# Varying a minibinder against a bacterial nucleotidyltransferase domain

The target is a bacterial polymerase beta nucleotidyltransferase domain-containing protein.

Target sequence: MITVQDTISNISLLRRQRLKKAQIVLRRLKSILVEKYDVDRIILIGSFSDPDRFGFHSDIDLCVGGLPDSVYFKAVGELLLEAGDFNIDIIPFEDATSAMKEKILSGKVIYEKRQNLSKKIKSRNYIRA

Starting binder: PLLRDIRILRQLLRHFDRFLERVEENDDDDDEKKESKVAEAFSILIEALLSALRALIKRNGGDSKASEDLRAALELLQLLTIFFETRYRLRR

Here is the predicted structure of the unmutated complex.
Amino acid sequence: MITVQDTISNISLLRRQRLKKAQIVLRRLKSILVEKYDVDRIILIGSFSDPDRFGFHSDIDLCVGGLPDSVYFKAVGELLLEAGDFNIDIIPFEDATSAMKEKILSGKVIYEKRQNLSKKIKSRNYIRA
Amino acid sequence: PLLRDIRILRQLLRHFDRFLERVEENDDDDDEKKESKVAEAFSILIEALLSALRALIKRNGGDSKASEDLRAALELLQLLTIFFETRYRLRR
């Protein structure tokens, strides 16, 4: 006989297994975006940014900075082929509306180029006044 | 297997649909610039769809029925690509 407690335990196990799958997929998507497309920043938004909100049908939603429009759909196609059973949504940071920027600010940064060297060079070049 | 592959293609088209929404909502661009952005994006989308279809056909090499359905979808998309390229070339 399957009890209510057994059903609750099985649901928790399946949720943890799906979360582990999502983390593996995220690492793969990050690798493609960083290594092939040389993006500047990747921010995880939506339910995956908070493990307590993660459900069985949660999408993987990424806000990506530094992905030019000319390669956007090619990148999305490649990411979709590597996303397994997950739906994904790739949102260019440069196209974000003000409402969308609020969701991005509450997201989790999972990649950002090392800003110290770039920031140092930028500061030296822009400090004139 | 086939339903999963179609889902991937649907998601790519969903990203294009959302791109069209963002282009339409951009108040900084006039109609001619918006049309140019859409035409360029459509060309790139078609190339991405063809690439995804070829990859899915390769991944289904052991399932001849799924591969046949995907090849039919590839042929249809190639025909649509020719049609749209002809139409955009005439419009410039």
């Amino acid at each position: 006989m399957i009890t209510v407690q057994d059903t609750i335990s099985n649901i928790s196990l399946l949720r943890r297994q799906r979360l582990k799958k999502a983390q593996i997929v995220l690492r793969r998507l990050k690798s493609i975006l960083v290594e092939k497309y040389d993006v500047d920043r990747i921010i995880l938004i939506g339910s995956f940014s908070d493990p307590d909100r993660f459900g069985f049908h949660s999408d993987i939603d990424l806000c990506v900075g530094g992905l030019p429009d000319s390669v956007y759909f090619k990148a999305v196609g490649e990411l979709l082929l590597e996303a397994g059973d997950f739906n994904i949504d790739i949102i260019p940071f440069e196209d974000a509306t003000s409402a969308m920027k609020e969701k991005i600010l509450s997201g989790k940064v999972i990649y950002e180029k090392r800003q110290n060297l770039s920031k140092k060079i930028k500061s030296r070049n822009y400090i004139r006044a | 297997p086939l339903l999963r592959d179609i889902r991937i293609l649907r998601q790519l088209l969903r990203h294009f649909d959302r791109f069209l929404e963002r282009v339409e909502e951009n108040d900084d661009d006039d109609d001619e610039k918006k049309e140019s952005k859409v035409a360029e994006a459509f060309s790139i989308l078609i190339e991405a769809l063809l690439s995804a279809l070829r990859a899915l056909i390769k991944r289904n090499g052991g399932d001849s029925k799924a591969s046949e359905d995907l090849r039919a979808a590839l042929e249809l998309l190639q025909l649509l690509t020719i049609f749209f390229e002809t139409r955009y070339r005439l419009r410039r």

All structures and binding outcomes described here were computed, not measured.

## Arg14→Tyr

The Arg14→Tyr variant showed reduced predicted binding to the target. On the binder's first helix, Arg14 had hydrogen-bonded to the backbone of the target's Ile88, a strand residue. Tyrosine instead lay against the target's Asp89 and hydrogen-bonded to it. The new contact apparently did not repay the loss of the backbone bond, and the starting design remained the incumbent, the best design so far.

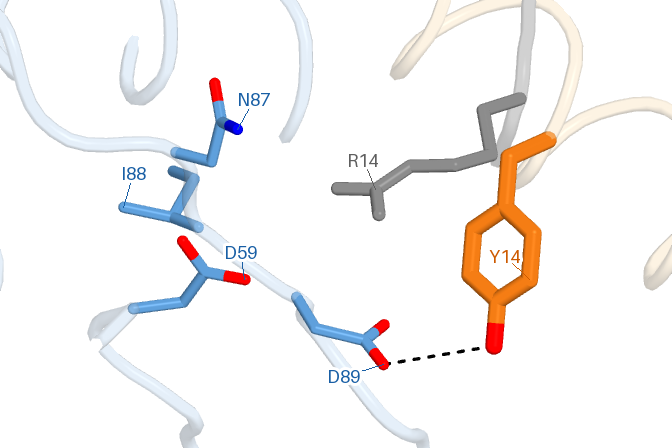
Arg14→Tyr beside the target's Asn87, Ile88 and Asp89, with the old side chain in gray, the new one in orange and target residues in blue. These views use one predicted model apiece and draw its polar contacts as dashes; the description keeps to bonds found in a majority of the models.

## Leu12→Asp

With Leu12→Asp in place, the binder was predicted to bind much more loosely. Leu12, on the first helix, had rested on Val76, Gly77 and Leu80 of a target helix. The variant could not be placed reliably on the target. Burying a carboxylate against a nonpolar surface strips away its water without offering a partner, which probably explains the result.

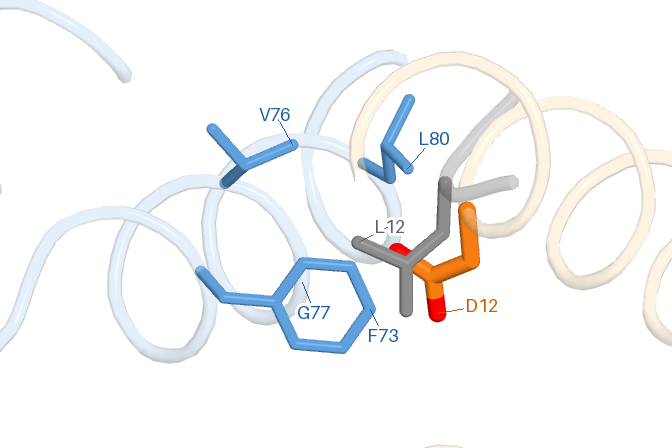
Leu12→Asp with the target's Phe73, Val76, Gly77 and Leu80.

## Gln11→Arg

Gln11→Arg likely disfavored complex formation, according to the prediction. Gln11, on the first helix, had touched the target's Leu80 and Asn87 and hydrogen-bonded to both Asn87 and the Ile88 backbone. Arginine kept all but the backbone bond, while the binder's Arg7 also lost its bond to Asn87. Glutamine's compact amide, which both donates and accepts hydrogen bonds, seemed to fit better than a longer side chain that only donates.

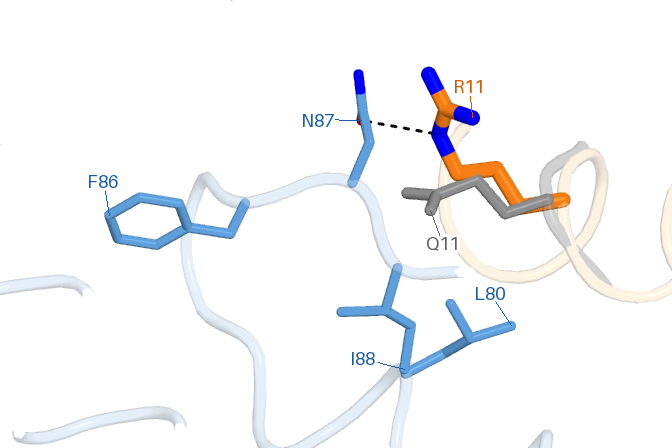
Gln11→Arg with the target's Leu80, Phe86, Asn87 and Ile88.

## Ile8→Met

Judged against the incumbent, the Ile8→Met variant had a looser predicted hold on the target. Both side chains reached from the first helix to the target's Leu80 and Leu81, so the contacts did not explain the difference. Methionine is more flexible than branched isoleucine and may have cost more to fix in place.

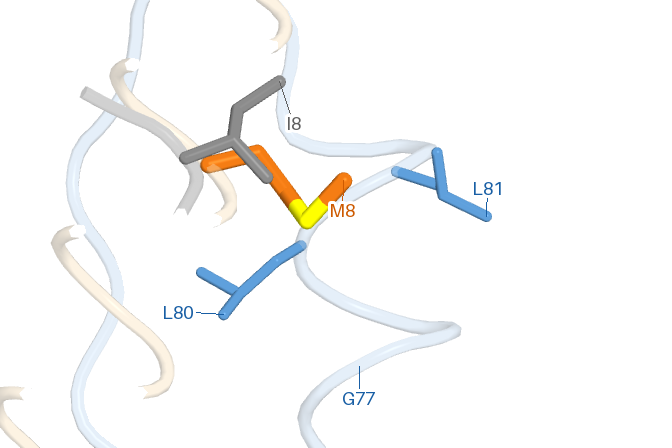
Ile8→Met with the target's Gly77, Leu80 and Leu81.

## His15→Leu

His15→Leu merited a look because it severely impaired predicted binding. His15, in the middle of the first helix, had pressed against the target's Val76 and Ile90 while hydrogen-bonding to the Ile90 backbone. With leucine, no dependable complex emerged. Leucine offers a nonpolar surface but no side-chain hydrogen bond, suggesting that the site needed the ring's ability to supply both.

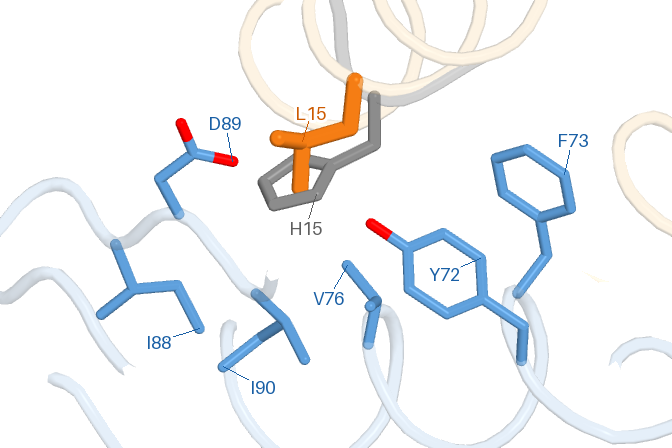
His15→Leu with target residues including Val76, Ile88, Asp89 and Ile90.

## Arg22→His

Arg22→His may have rendered the binder less potent than the incumbent, as modelled. Arg22, late in the first helix, had extended along the target's Pro92 and Asp95. The variant's position on the target was uncertain. Histidine is shorter and mostly uncharged, so it plausibly lacked the reach and positive charge that suit an acidic loop.

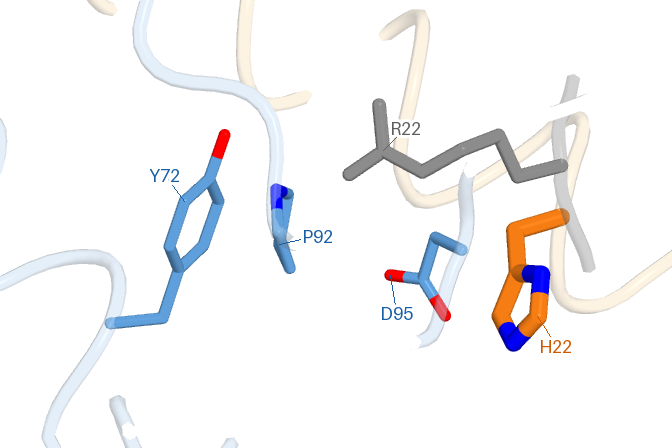
Arg22→His with the target's Tyr72, Pro92 and Asp95.

## His15→Thr and Arg22→Tyr

The variant combining His15→Thr and Arg22→Tyr showed greatly reduced predicted binding. It replaced both the ring that bonded to the target's Ile90 backbone and the positive side chain beside the target's Asp95, and it yielded no trustworthy binding arrangement. Either loss could have mattered, and this variant could not separate them.

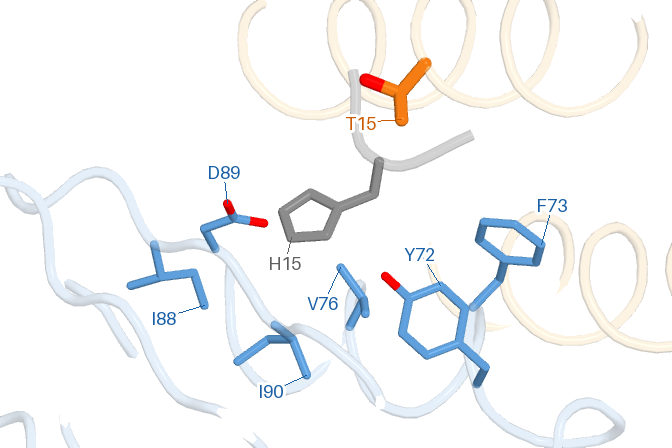
His15→Thr, with the variant laid onto the earlier design's pose, near the target's Val76, Asp89 and Ile90.

## Ala41→Gly

Once Ala41→Gly was introduced, the binder was predicted to bind far more tightly. Ala41, on the second helix, had sat against the target's Phe73, whereas glycine only grazed that ring. The contacts alone did not explain the gain, and glycine usually destabilizes a helix. One possibility is that removing the methyl group let Phe73 settle better among the surrounding binder side chains. This variant became the incumbent.

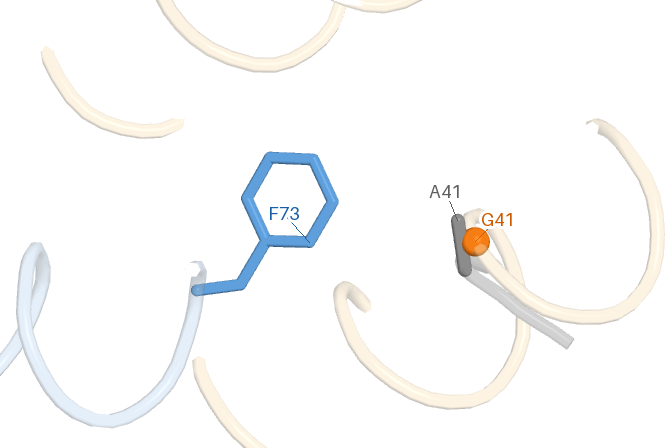
Ala41→Gly with the target's Phe73.

## Gln11→Phe

Gln11→Phe likely worked strongly against complex formation in the model. The prediction gave no reliable placement, where the binder's glutamine had bonded to the target's Asn87 and Ile88 backbone. Phenylalanine might seem a good partner for the target's nearby Leu80, but it is bulky and cannot make those bonds. Together with the arginine result, this suggested a need for a modestly sized polar group.

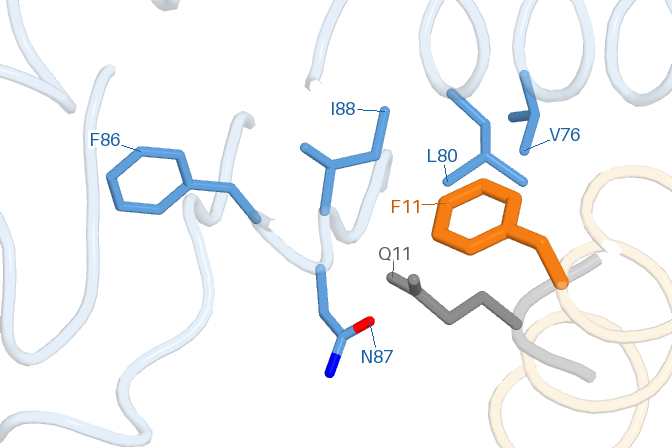
Gln11→Phe with target residues including Leu80, Asn87 and Ile88.

## Arg22→Met and Leu56→Ile

Compared with the incumbent, the variant carrying Arg22→Met and Leu56→Ile had a much looser predicted hold. Methionine removed the charge beside the target's Asp95. Isoleucine moved the branch point of a second-helix side chain that had leaned on the target's Leu81. No convincing complex was obtained, and the loss could not be assigned to either change alone.

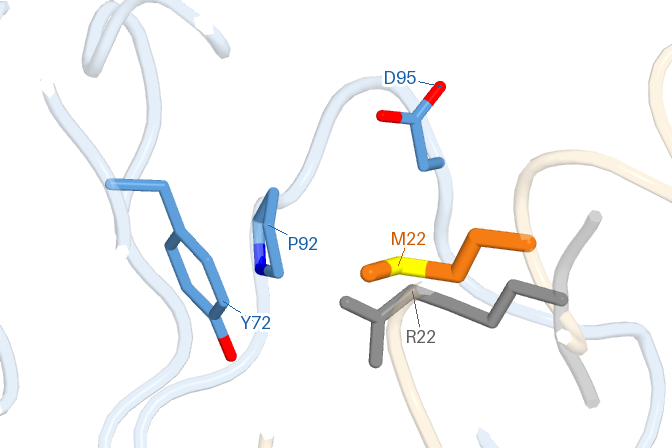
Arg22→Met with the target's Tyr72, Pro92 and Asp95.

## Phe19→Asn

Phe19→Asn was informative in that it sharply weakened predicted binding. Phe19, on the first helix, had met the target's Phe73 ring to ring. With asparagine, the binder found no well-defined position. A small polar amide probably could not replace the broad nonpolar surface that had helped cover Phe73.

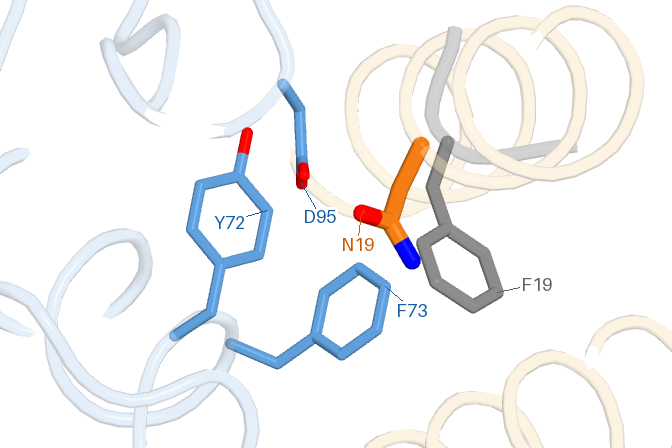
Phe19→Asn with the target's Tyr72, Phe73 and Asp95.

## Lys37→Arg

Lys37→Arg may have made the binder more potent than the incumbent, by the prediction. Lys37, early in the second helix, had made no consistent contact with the target. Arginine formed salt bridges with Asp69 and Asp95, both in target loops. The charge was unchanged, so the benefit probably came from arginine's slightly longer reach and its broad guanidinium group, which can engage carboxylates in different directions. Arg37 was carried forward alongside Gly41.

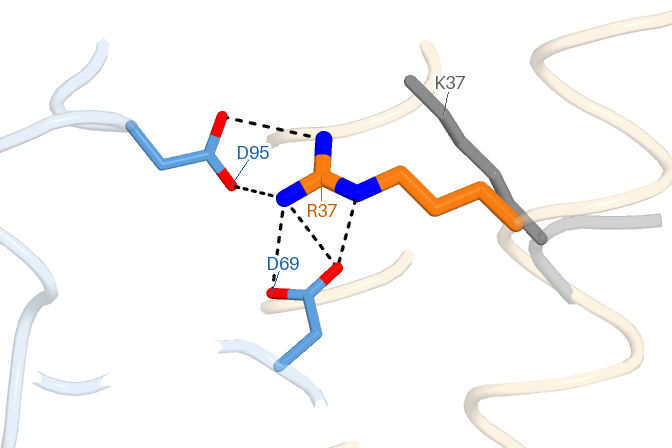
Lys37→Arg with the target's Asp69 and Asp95.

## Gln11→Phe and Arg22→Thr

The variant with Gln11→Phe and Arg22→Thr showed much weaker predicted binding. In the incumbent, Gln11 lay against the target's Leu80 and Asn87, while Arg22 touched Pro92 and now formed a salt bridge with Asp95. The variant had no credible placement. Gln11→Phe had already caused a large loss by itself in an earlier background, so little could be learned about threonine at position 22.

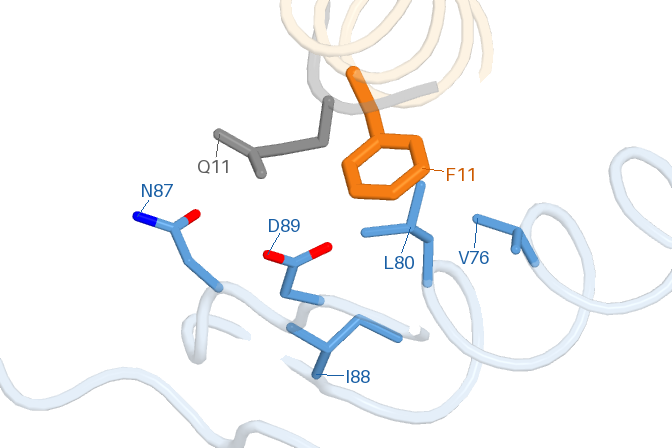
Gln11→Phe with target residues including Leu80, Asn87, Ile88 and Asp89.

## Ala55→Asp

Given Ala55→Asp, the binder was expected to bind far more loosely. Alanine and aspartate, on the second helix, each only brushed the target's Leu81. Elsewhere, however, the binder's Leu12 lost contact with the target's Gly77, and the binder's Arg59 lost its hydrogen bond to the Leu81 backbone. A charge beside this nonpolar patch may have shifted the helices, showing how a marginal position can affect its neighbors.

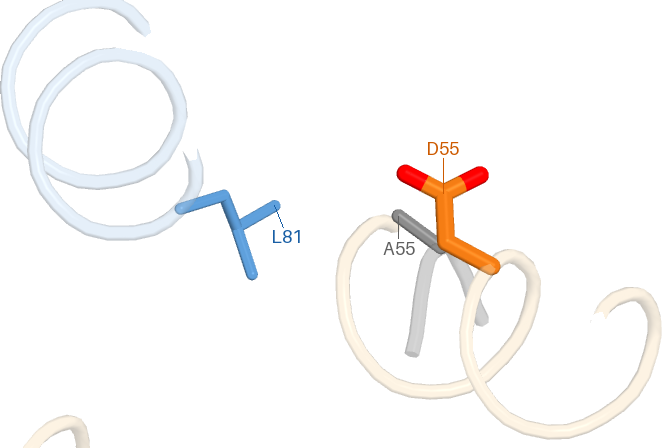
Ala55→Asp with the target's Leu81.

## Phe19→Asp and Ala55→Phe

Together, Phe19→Asp and Ala55→Phe likely disfavored complex formation by a wide predicted margin. The first put a charge where an aromatic ring had met the target's Phe73, and the second added bulk beside the target's Leu81. The modelled complex was unreliable. The earlier asparagine result made position 19 a reasonable suspect, but the effect of phenylalanine at 55 remained unknown.

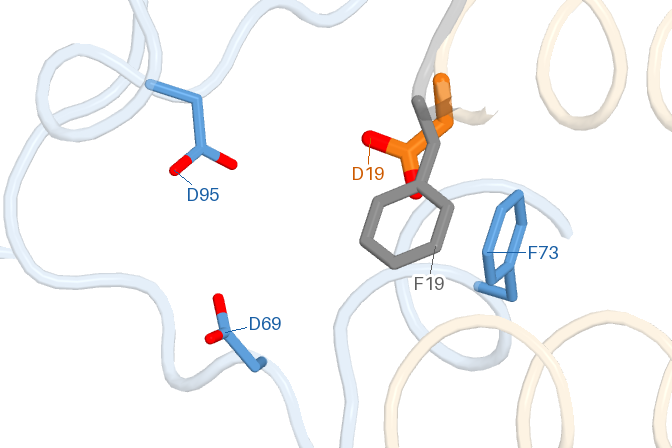
Phe19→Asp with the target's Asp69, Phe73 and Asp95.

## His15→Thr

Set against the incumbent, the His15→Thr variant had a far looser predicted hold. Threonine kept contact with the target's Val76 and picked up Tyr72 and Phe73, but lost both the packing against Ile90 and the bond to its backbone. A new bond from the binder's Arg7 to the target's Phe86 backbone did not compensate. Threonine's hydroxyl was probably too close to its own helix to reach the strand. As with leucine, nonpolar contact seemed no substitute for histidine's hydrogen bond.

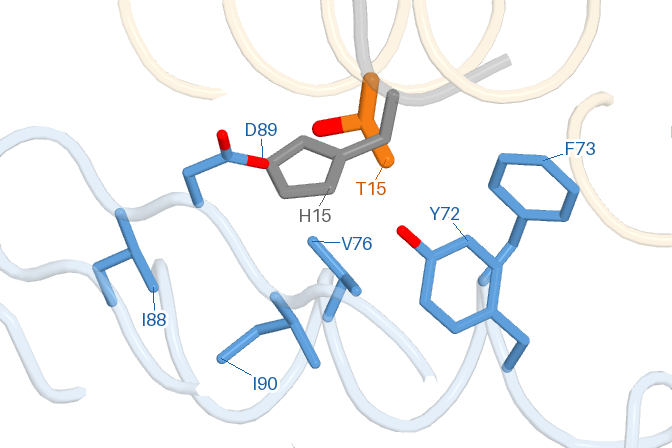
His15→Thr with target residues including Tyr72, Phe73, Val76 and Ile90.

## Ile44→Asn and Ala55→Val

The pairing of Ile44→Asn and Ala55→Val deserved attention because it improved predicted binding. On the second helix, Ile44 had rested on the target's Ser70 and Phe73, while asparagine only skimmed those residues and Asp69. Valine turned Ala55's glancing contact with the target's Leu81 into proper packing. A somewhat larger nonpolar group may have suited Leu81, and an amide may have suited the polar loop, but neither change was tested alone. Both joined the incumbent.

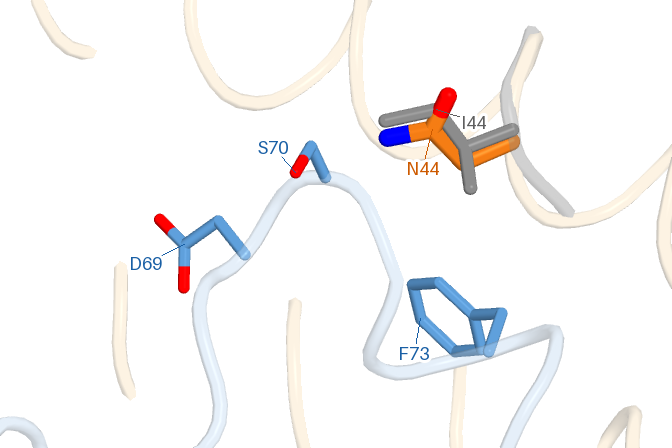
Ile44→Asn with the target's Asp69, Ser70 and Phe73.

## Leu45→Lys

Leu45→Lys may have left the binder far less potent than the incumbent, as computed. Leu45 had covered part of the target's Phe73 from the second helix, and the lysine variant could not be positioned with any certainty. Although lysine can interact favorably with aromatic rings, its charge was probably too costly to bury in this nonpolar cluster.

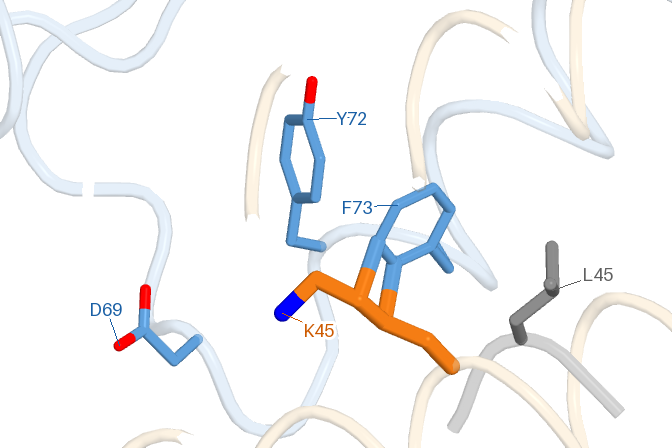
Leu45→Lys with the target's Asp69, Tyr72 and Phe73.

## Ala52→Val

The Ala52→Val variant showed essentially unchanged predicted binding. Ala52, on the second helix, had made only slight contact with the target's Leu81, whereas valine fitted against both Gly77 and Leu81. The contacts did not explain why this brought no gain, though valine's lower helix propensity may have offset the added packing. The incumbent kept alanine.

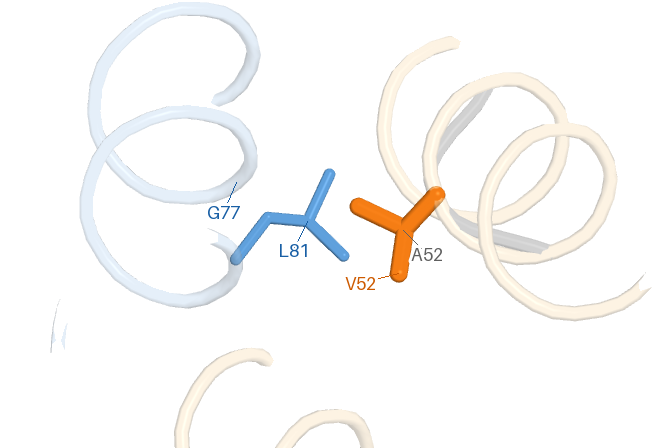
Ala52→Val with the target's Gly77 and Leu81.

## The best design

The best design carried Lys37→Arg, Ala41→Gly, Ile44→Asn and Ala55→Val, all on the second helix. It was predicted to bind far better than the starting design, and its interface was modelled with confidence.

Final binder: PLLRDIRILRQLLRHFDRFLERVEENDDDDDEKKESRVAEGFSNLIEALLSALRVLIKRNGGDSKASEDLRAALELLQLLTIFFETRYRLRR

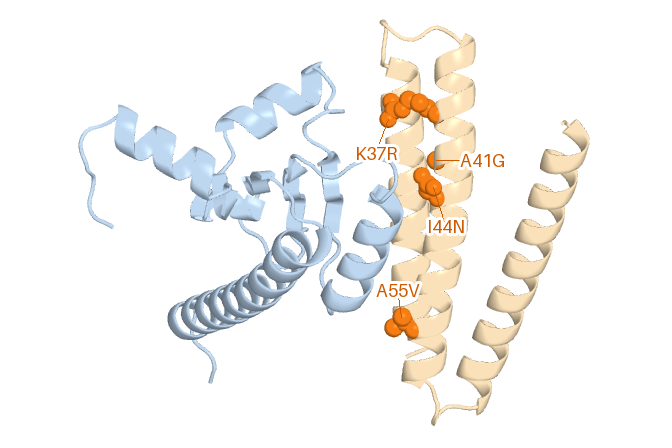
The whole final complex, with the target in pale blue, the binder in pale orange and the side chains that differ from the start as orange spheres.

## What this target wants from a binder

The predictions favor nonpolar cover for the target helix running from Phe73 to Leu81. The binder's Phe16, Phe19, Leu45 and Ala48 surrounded Phe73, where glycine was much preferred to alanine at binder position 41. The binder's Leu12 covered Val76, Gly77 and Leu80, while its Ile8, Val55 and Leu56 met Leu81. Val55 and Asn44 were favored only as a pair.

Along the target's Asn87 to Ile90, the predictions favor well-placed hydrogen bonds, particularly from the binder's Gln11 and His15 to the backbone. Arg14 was also preferred to tyrosine, although it made no steady contact in the final model.

At the acidic rim, they favor arginine. The binder's Arg37 bridged Asp69 and Asp95, and its Arg22 also paired with Asp95. The binder's Arg18 and Arg59 paired with Asp89 and Glu82, respectively, but were never varied.

The predictions argue against charges at binder positions 12, 45 and 55, a small polar residue at 19, and replacements that give up the backbone bonds at 11 and 15. They also caution that extra packing need not help, as valine at binder position 52 illustrated.